Interviewer: The target is a YdhG-like domain-containing protein from Pseudomonadota: MSTTQNKTQPTEASVQAHLDVIDDPVRREDCANLVELMREESGCEPVMWSNIIGFGTYHYRYDSGREGDFMRVGFANRKTALTIYIMSGFDAHPNLMNKLGKYKTGKSCLYVKQLEDIDVDVLRRLVRQSLDAMAEKYGPEQGTI

The starting design is a 78-residue minibinder: MSEEERILEELQAVIEEVENLGFEQKILLFAYIENYYDELVELEGDSSNLEVFMEAVKSGDLEKIFKVYEEERRKIYQ

How does it sit?

Designer: Mostly on its second helix. Binder F23, I27 and L28 cover a patch including target F70, Y85 and M87, and binder E24 hydrogen-bonds to target Y58 and Y62. Further along, binder E34, D38 and E42 meet target R78 and K79. All structures and binding effects here are computed and would need experimental confirmation.

Interviewer: Each round alters the template, the best design so far. Which way does predicted affinity move with F23->L, in helix 2?

Designer: It stays about level, so the template stands. Leucine loses a backbone hydrogen bond to target Y62 but still rests against target M87 and S108, suggesting the ring is dispensable.

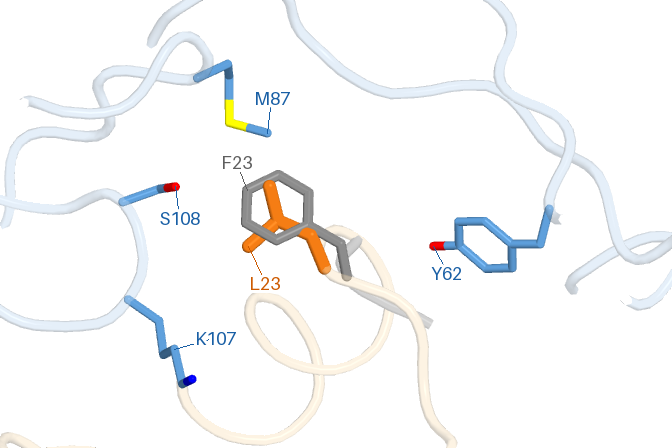
F23->L near target Y62, M87, K107 and S108, with the old side chain gray, the new one orange and target residues blue. These views use one predicted model apiece and draw its polar contacts as dashes; some don't hold up in repeat predictions, and the text doesn't count them.

Interviewer: True or false: E55->R, in helix 3, leaves predicted binding about equal.

Designer: True, and we keep E55. Arginine cannot replace its salt bridge with target K104, but the variant's placement is uncertain, so I wouldn't conclude that the bridge is expendable.

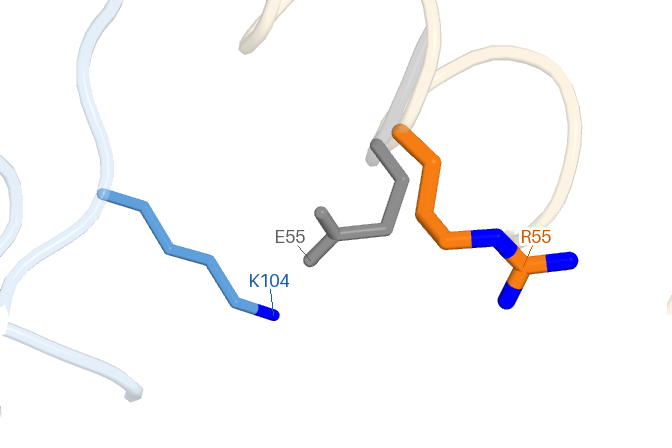
E55->R beside target K104.

Interviewer: Would A31->Q, midway along helix 2, be worth keeping?

Designer: No, predicted binding declines. Alanine nestles against target I52, with its backbone bonded to target R78. The variant has no reliable pose; perhaps glutamine is too large here.

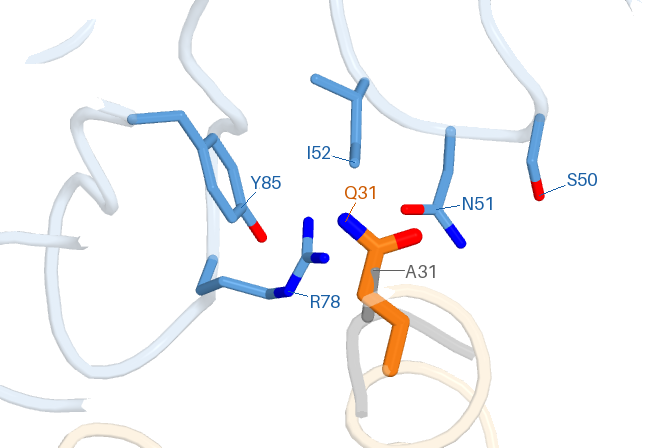
A31->Q laid onto the earlier pose, near target N51, I52 and R78.

Interviewer: Is Q25->E a gain or a loss?

Designer: A predicted gain, and it becomes the template. Glutamine hydrogen-bonds to target N6, whereas glutamate forms a salt bridge with target R66 and a backbone bond to target Y62. The pose shifts, bringing binder N20 to target R66 and binder F66 to target K7. The charge pairing plausibly outweighs the hydrogen bonds lost at target R78 and Y111.

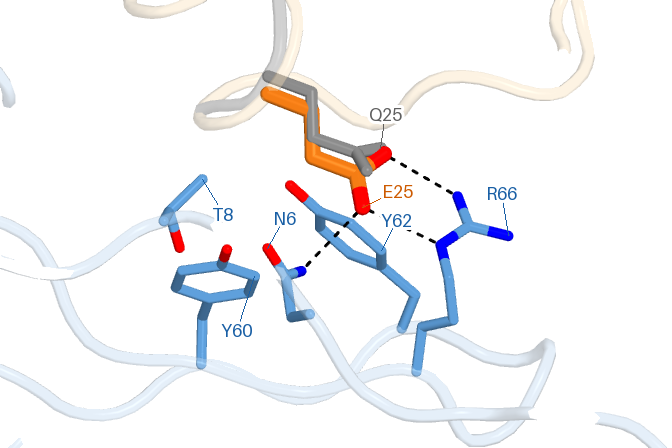
Q25->E near target N6, Y62 and R66.

Interviewer: Where does F23->N take affinity?

Designer: Downward, in the prediction. Asparagine adds a hydrogen bond to target S108 but gives up the packing against target M87 and S108 that leucine preserved. That bond seems insufficient compensation.

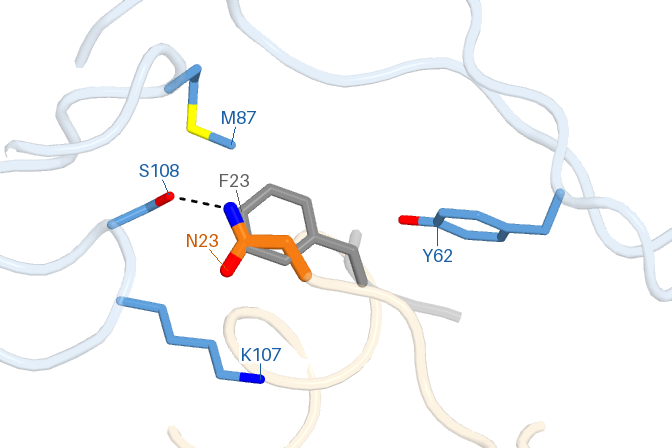
F23->N near target Y62, M87 and S108.

Interviewer: True or false: F23->E, F30->K, A31->S and E42->D together leave binding about equal.

Designer: False; predicted binding is far better, and all four enter the template. E23 leaves target M87 to lie against target K107 and hydrogen-bond with the side chain and backbone of target S108. K30 grazes target C109 and Y111, where phenylalanine had no steady contact. S31 trades packing against target I52 for a hydrogen bond to target R78, and D42 retains the salt bridge with target K79. No single substitution can take the credit.

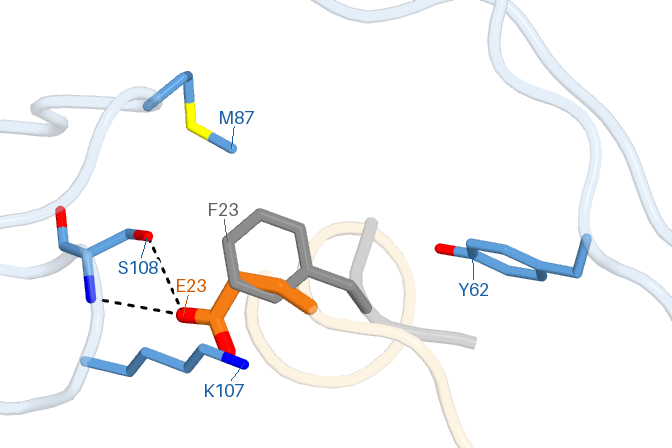
F23->E near target M87, K107 and S108.

Interviewer: Would V41->M, late in helix 2, be worth adopting?

Designer: No, modelled binding weakens. Valine leans on target K79, while methionine finds no stable partner, and binder E5 and Y37 leave target T80. The compact side chain may seat this end better.

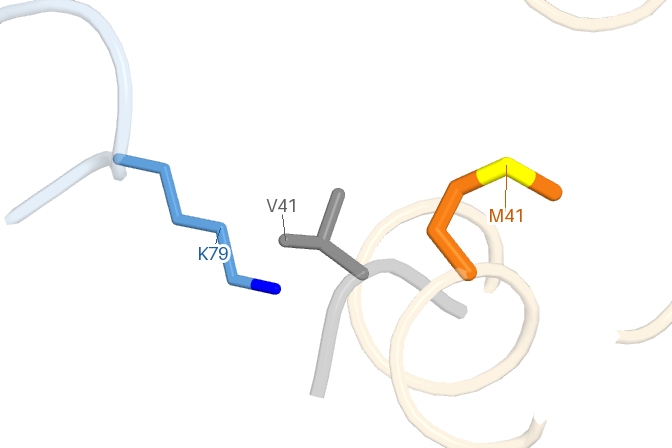
V41->M beside target K79.

Interviewer: Gain or loss for E25->N, K30->L, Y32->S and E34->Y?

Designer: A large predicted loss, with no dependable pose. The set removes the charges behind two salt bridges, binder E25 to target R66 and binder E34 to target R78. That may matter more than the light contacts of binder K30 and Y32, but the effects are inseparable.

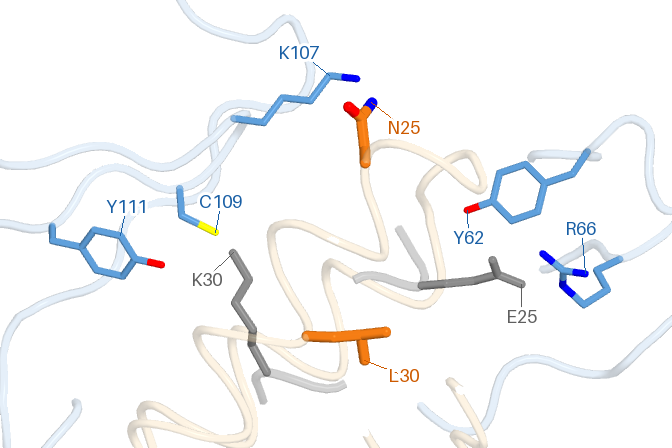
E25->N and K30->L laid onto the earlier pose, near target Y62, R66, C109 and Y111.

Interviewer: How does affinity move with E5->Q, E25->Q, I27->F and Y32->R?

Designer: Sharply downward, as computed. Q25 cannot form the salt bridge with target R66. F27 keeps target F70 and M87 but loses Y85 and C109, perhaps fitting less well than isoleucine. Q5 and R32 make no lasting contact, and binder E23 releases target S108. Any of these could contribute.

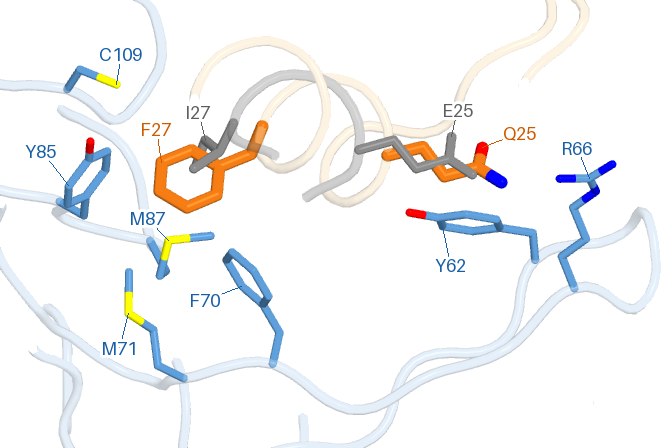
I27->F and E25->Q near target R66, F70, Y85 and M87.

Interviewer: True or false: G45->A, in a binder loop, binds about as well as the template.

Designer: False; it is predicted to bind better and becomes the template. Neither residue steadily touches the target. Binder S31 gains a backbone bond to target R78, while binder N35 loses bonds to target S50 and R78, so contacts offer no clear explanation. Alanine might stiffen the loop.

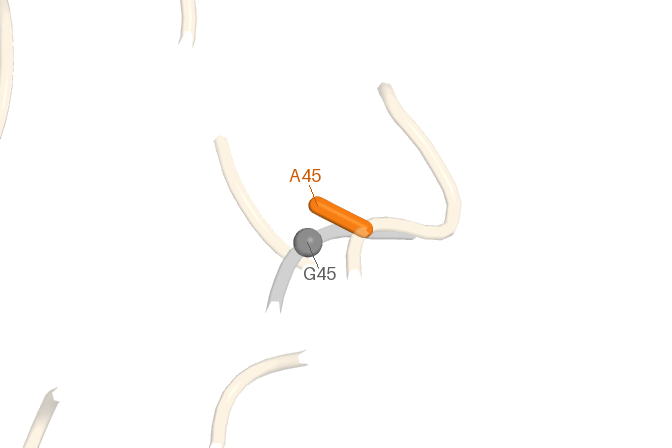
G45->A, with no target residue close enough to draw.

Interviewer: Is E5->Y, in helix 1, worth keeping?

Designer: No, expected binding falls. Both side chains touch target T80, and the contacts don't reveal why.

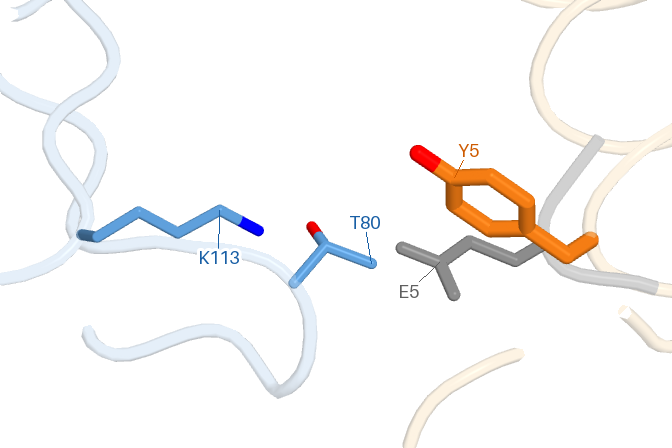
E5->Y near target T80 and K113.

Interviewer: Would K30->V be a gain or a loss?

Designer: A large loss, by prediction. Lysine only brushes target C109 and Y111, yet with valine that contact disappears, as does a hydrogen bond from binder S31 to target R78. Valine suits helices poorly and may unsettle this stretch.

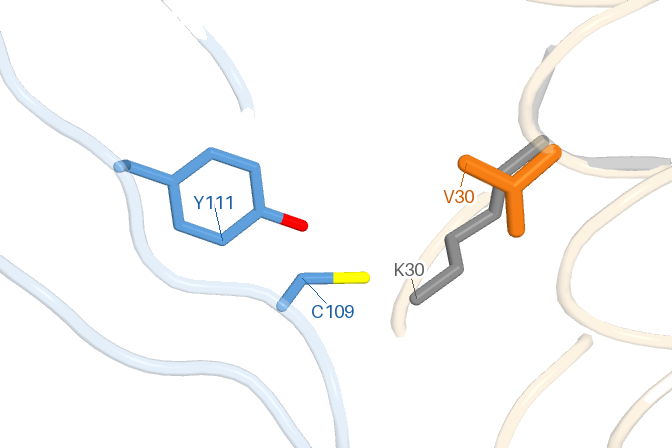
K30->V near target C109 and Y111.

Interviewer: Which direction with N20->H, E24->Q, K30->E and N35->A?

Designer: Far downward in the model, and the pose moves. Q24 abandons target Y58, Y60, Y62 and F70 for the backbone of target M87. H20 loses the bond to target R66, and A35 the bond to target N51. E30 bonds extensively to the target's K107 to C109 stretch, but binder E23 loses its bonds there. New contacts apparently don't offset the displaced ones.

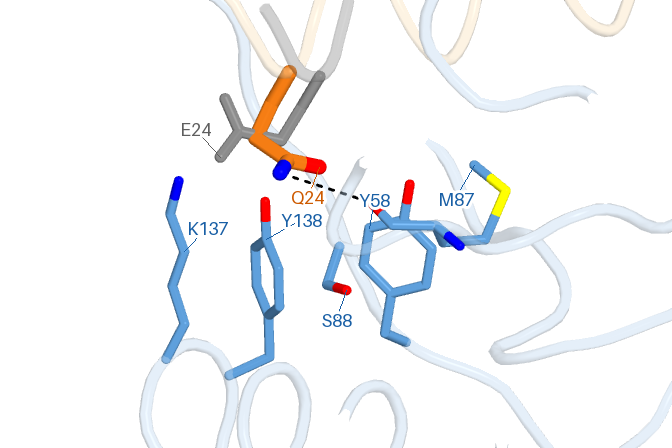
E24->Q with the old binder laid onto the new pose, near target Y58, M87 and S88.

Interviewer: True or false: E25->G, I27->M, N35->D and D38->E leave binding about equal.

Designer: False; predicted binding is far worse, with a shifted pose. G25 loses target Y62 and R66, and glycine may weaken the helix. M27 retains the hydrophobic patch, and D35 takes over the salt bridge to target R78 that E38 gives up. Position 25 is a suspect, though not isolated.

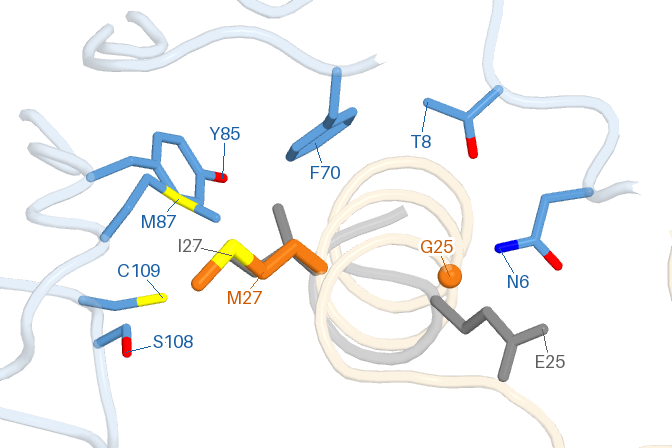
I27->M and E25->G near target F70, Y85 and M87.

Interviewer: Would E23->F, E25->Q, K30->Y and S31->A be worth adopting?

Designer: No, computed binding drops steeply. F23 forfeits the hydrogen bonds to target S108, Q25 the salt bridge with target R66, and A31 the bonds to target R78. Y30 meets target K107 as the binder shifts. Together they undo much of the polar network, which probably explains the drop.

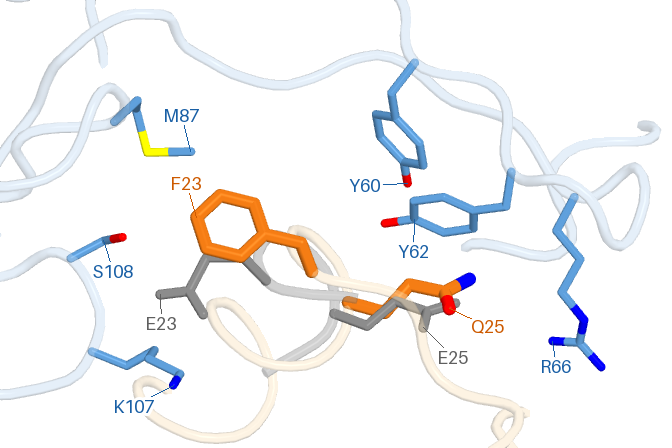
E23->F and E25->Q near target Y62, R66 and S108.

Interviewer: Gain or loss with E24->W?

Designer: A large predicted loss. Tryptophan contacts target N6, T8, Y60 and F70 but lacks glutamate's side-chain hydrogen bonds to target Y58 and Y62. Aromatic as this site is, it seems to need an acceptor for those hydroxyls.

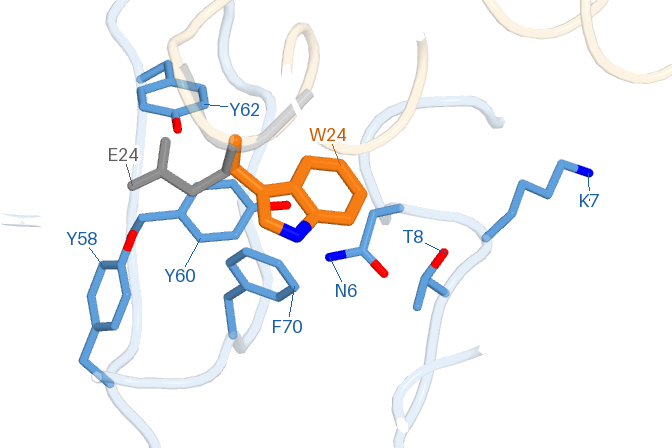
E24->W near target Y58, Y60, Y62 and F70.

Interviewer: Where does D38->L send affinity?

Designer: Steeply down, in the prediction. Aspartate pairs with target R78 and bonds to the backbone of target K79; leucine can do neither. The pose shifts and binder S31 also loses target R78, suggesting the aspartate anchors this region.

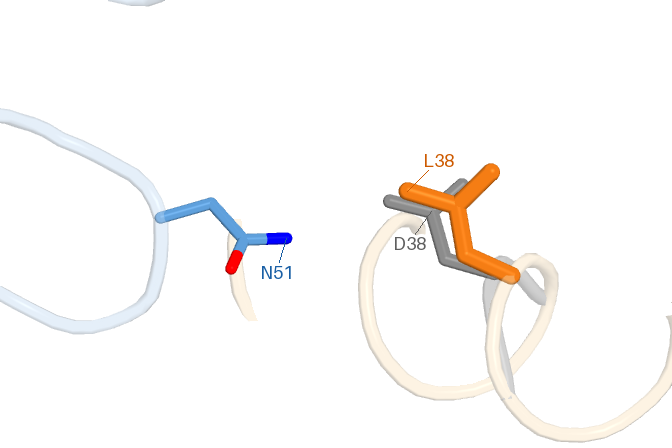
D38->L with the old binder laid onto the new pose, near target N51.

Interviewer: Which design comes out best?

Designer: The one carrying F23->E, Q25->E, F30->K, A31->S, E42->D and G45->A, with a confidently modelled interface and far better predicted binding than the start: MSEEERILEELQAVIEEVENLGEEEKILLKSYIENYYDELVDLEADSSNLEVFMEAVKSGDLEKIFKVYEEERRKIYQ

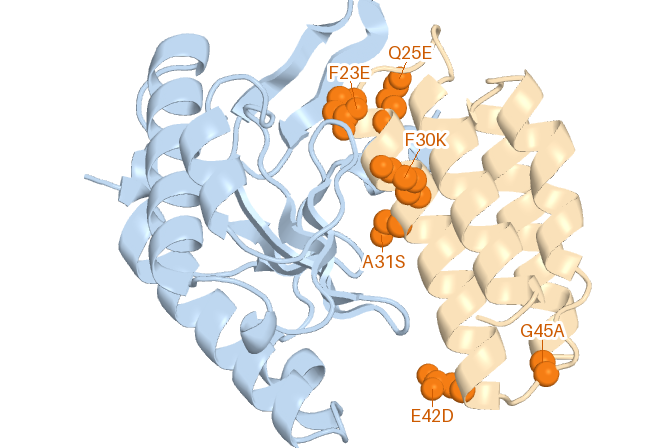
The final complex, with the target pale blue, the binder pale orange and side chains that differ from the start as orange spheres.

Interviewer: What does this target want from a binder?

Designer: The predictions favor a helix with acidic side chains around a hydrophobic contact. Single substitutions support binder E24 for the target's tyrosines, E25 for target R66 and D38 for target R78 and K79. They also favor lysine over valine at binder position 30, a small residue at 31, compact V41 and A45 in the loop.

Binder I27 against target F70, Y85 and M87, E23 at target S108, and S31, E34 and D42 along target R78 and K79 belong to the favored arrangement, though their individual worth is less certain. Avoid replacing the anchoring acids with neutral or greasy side chains, adding bulk at binder positions 31 or 41, and putting tyrosine at 5 or asparagine at 23.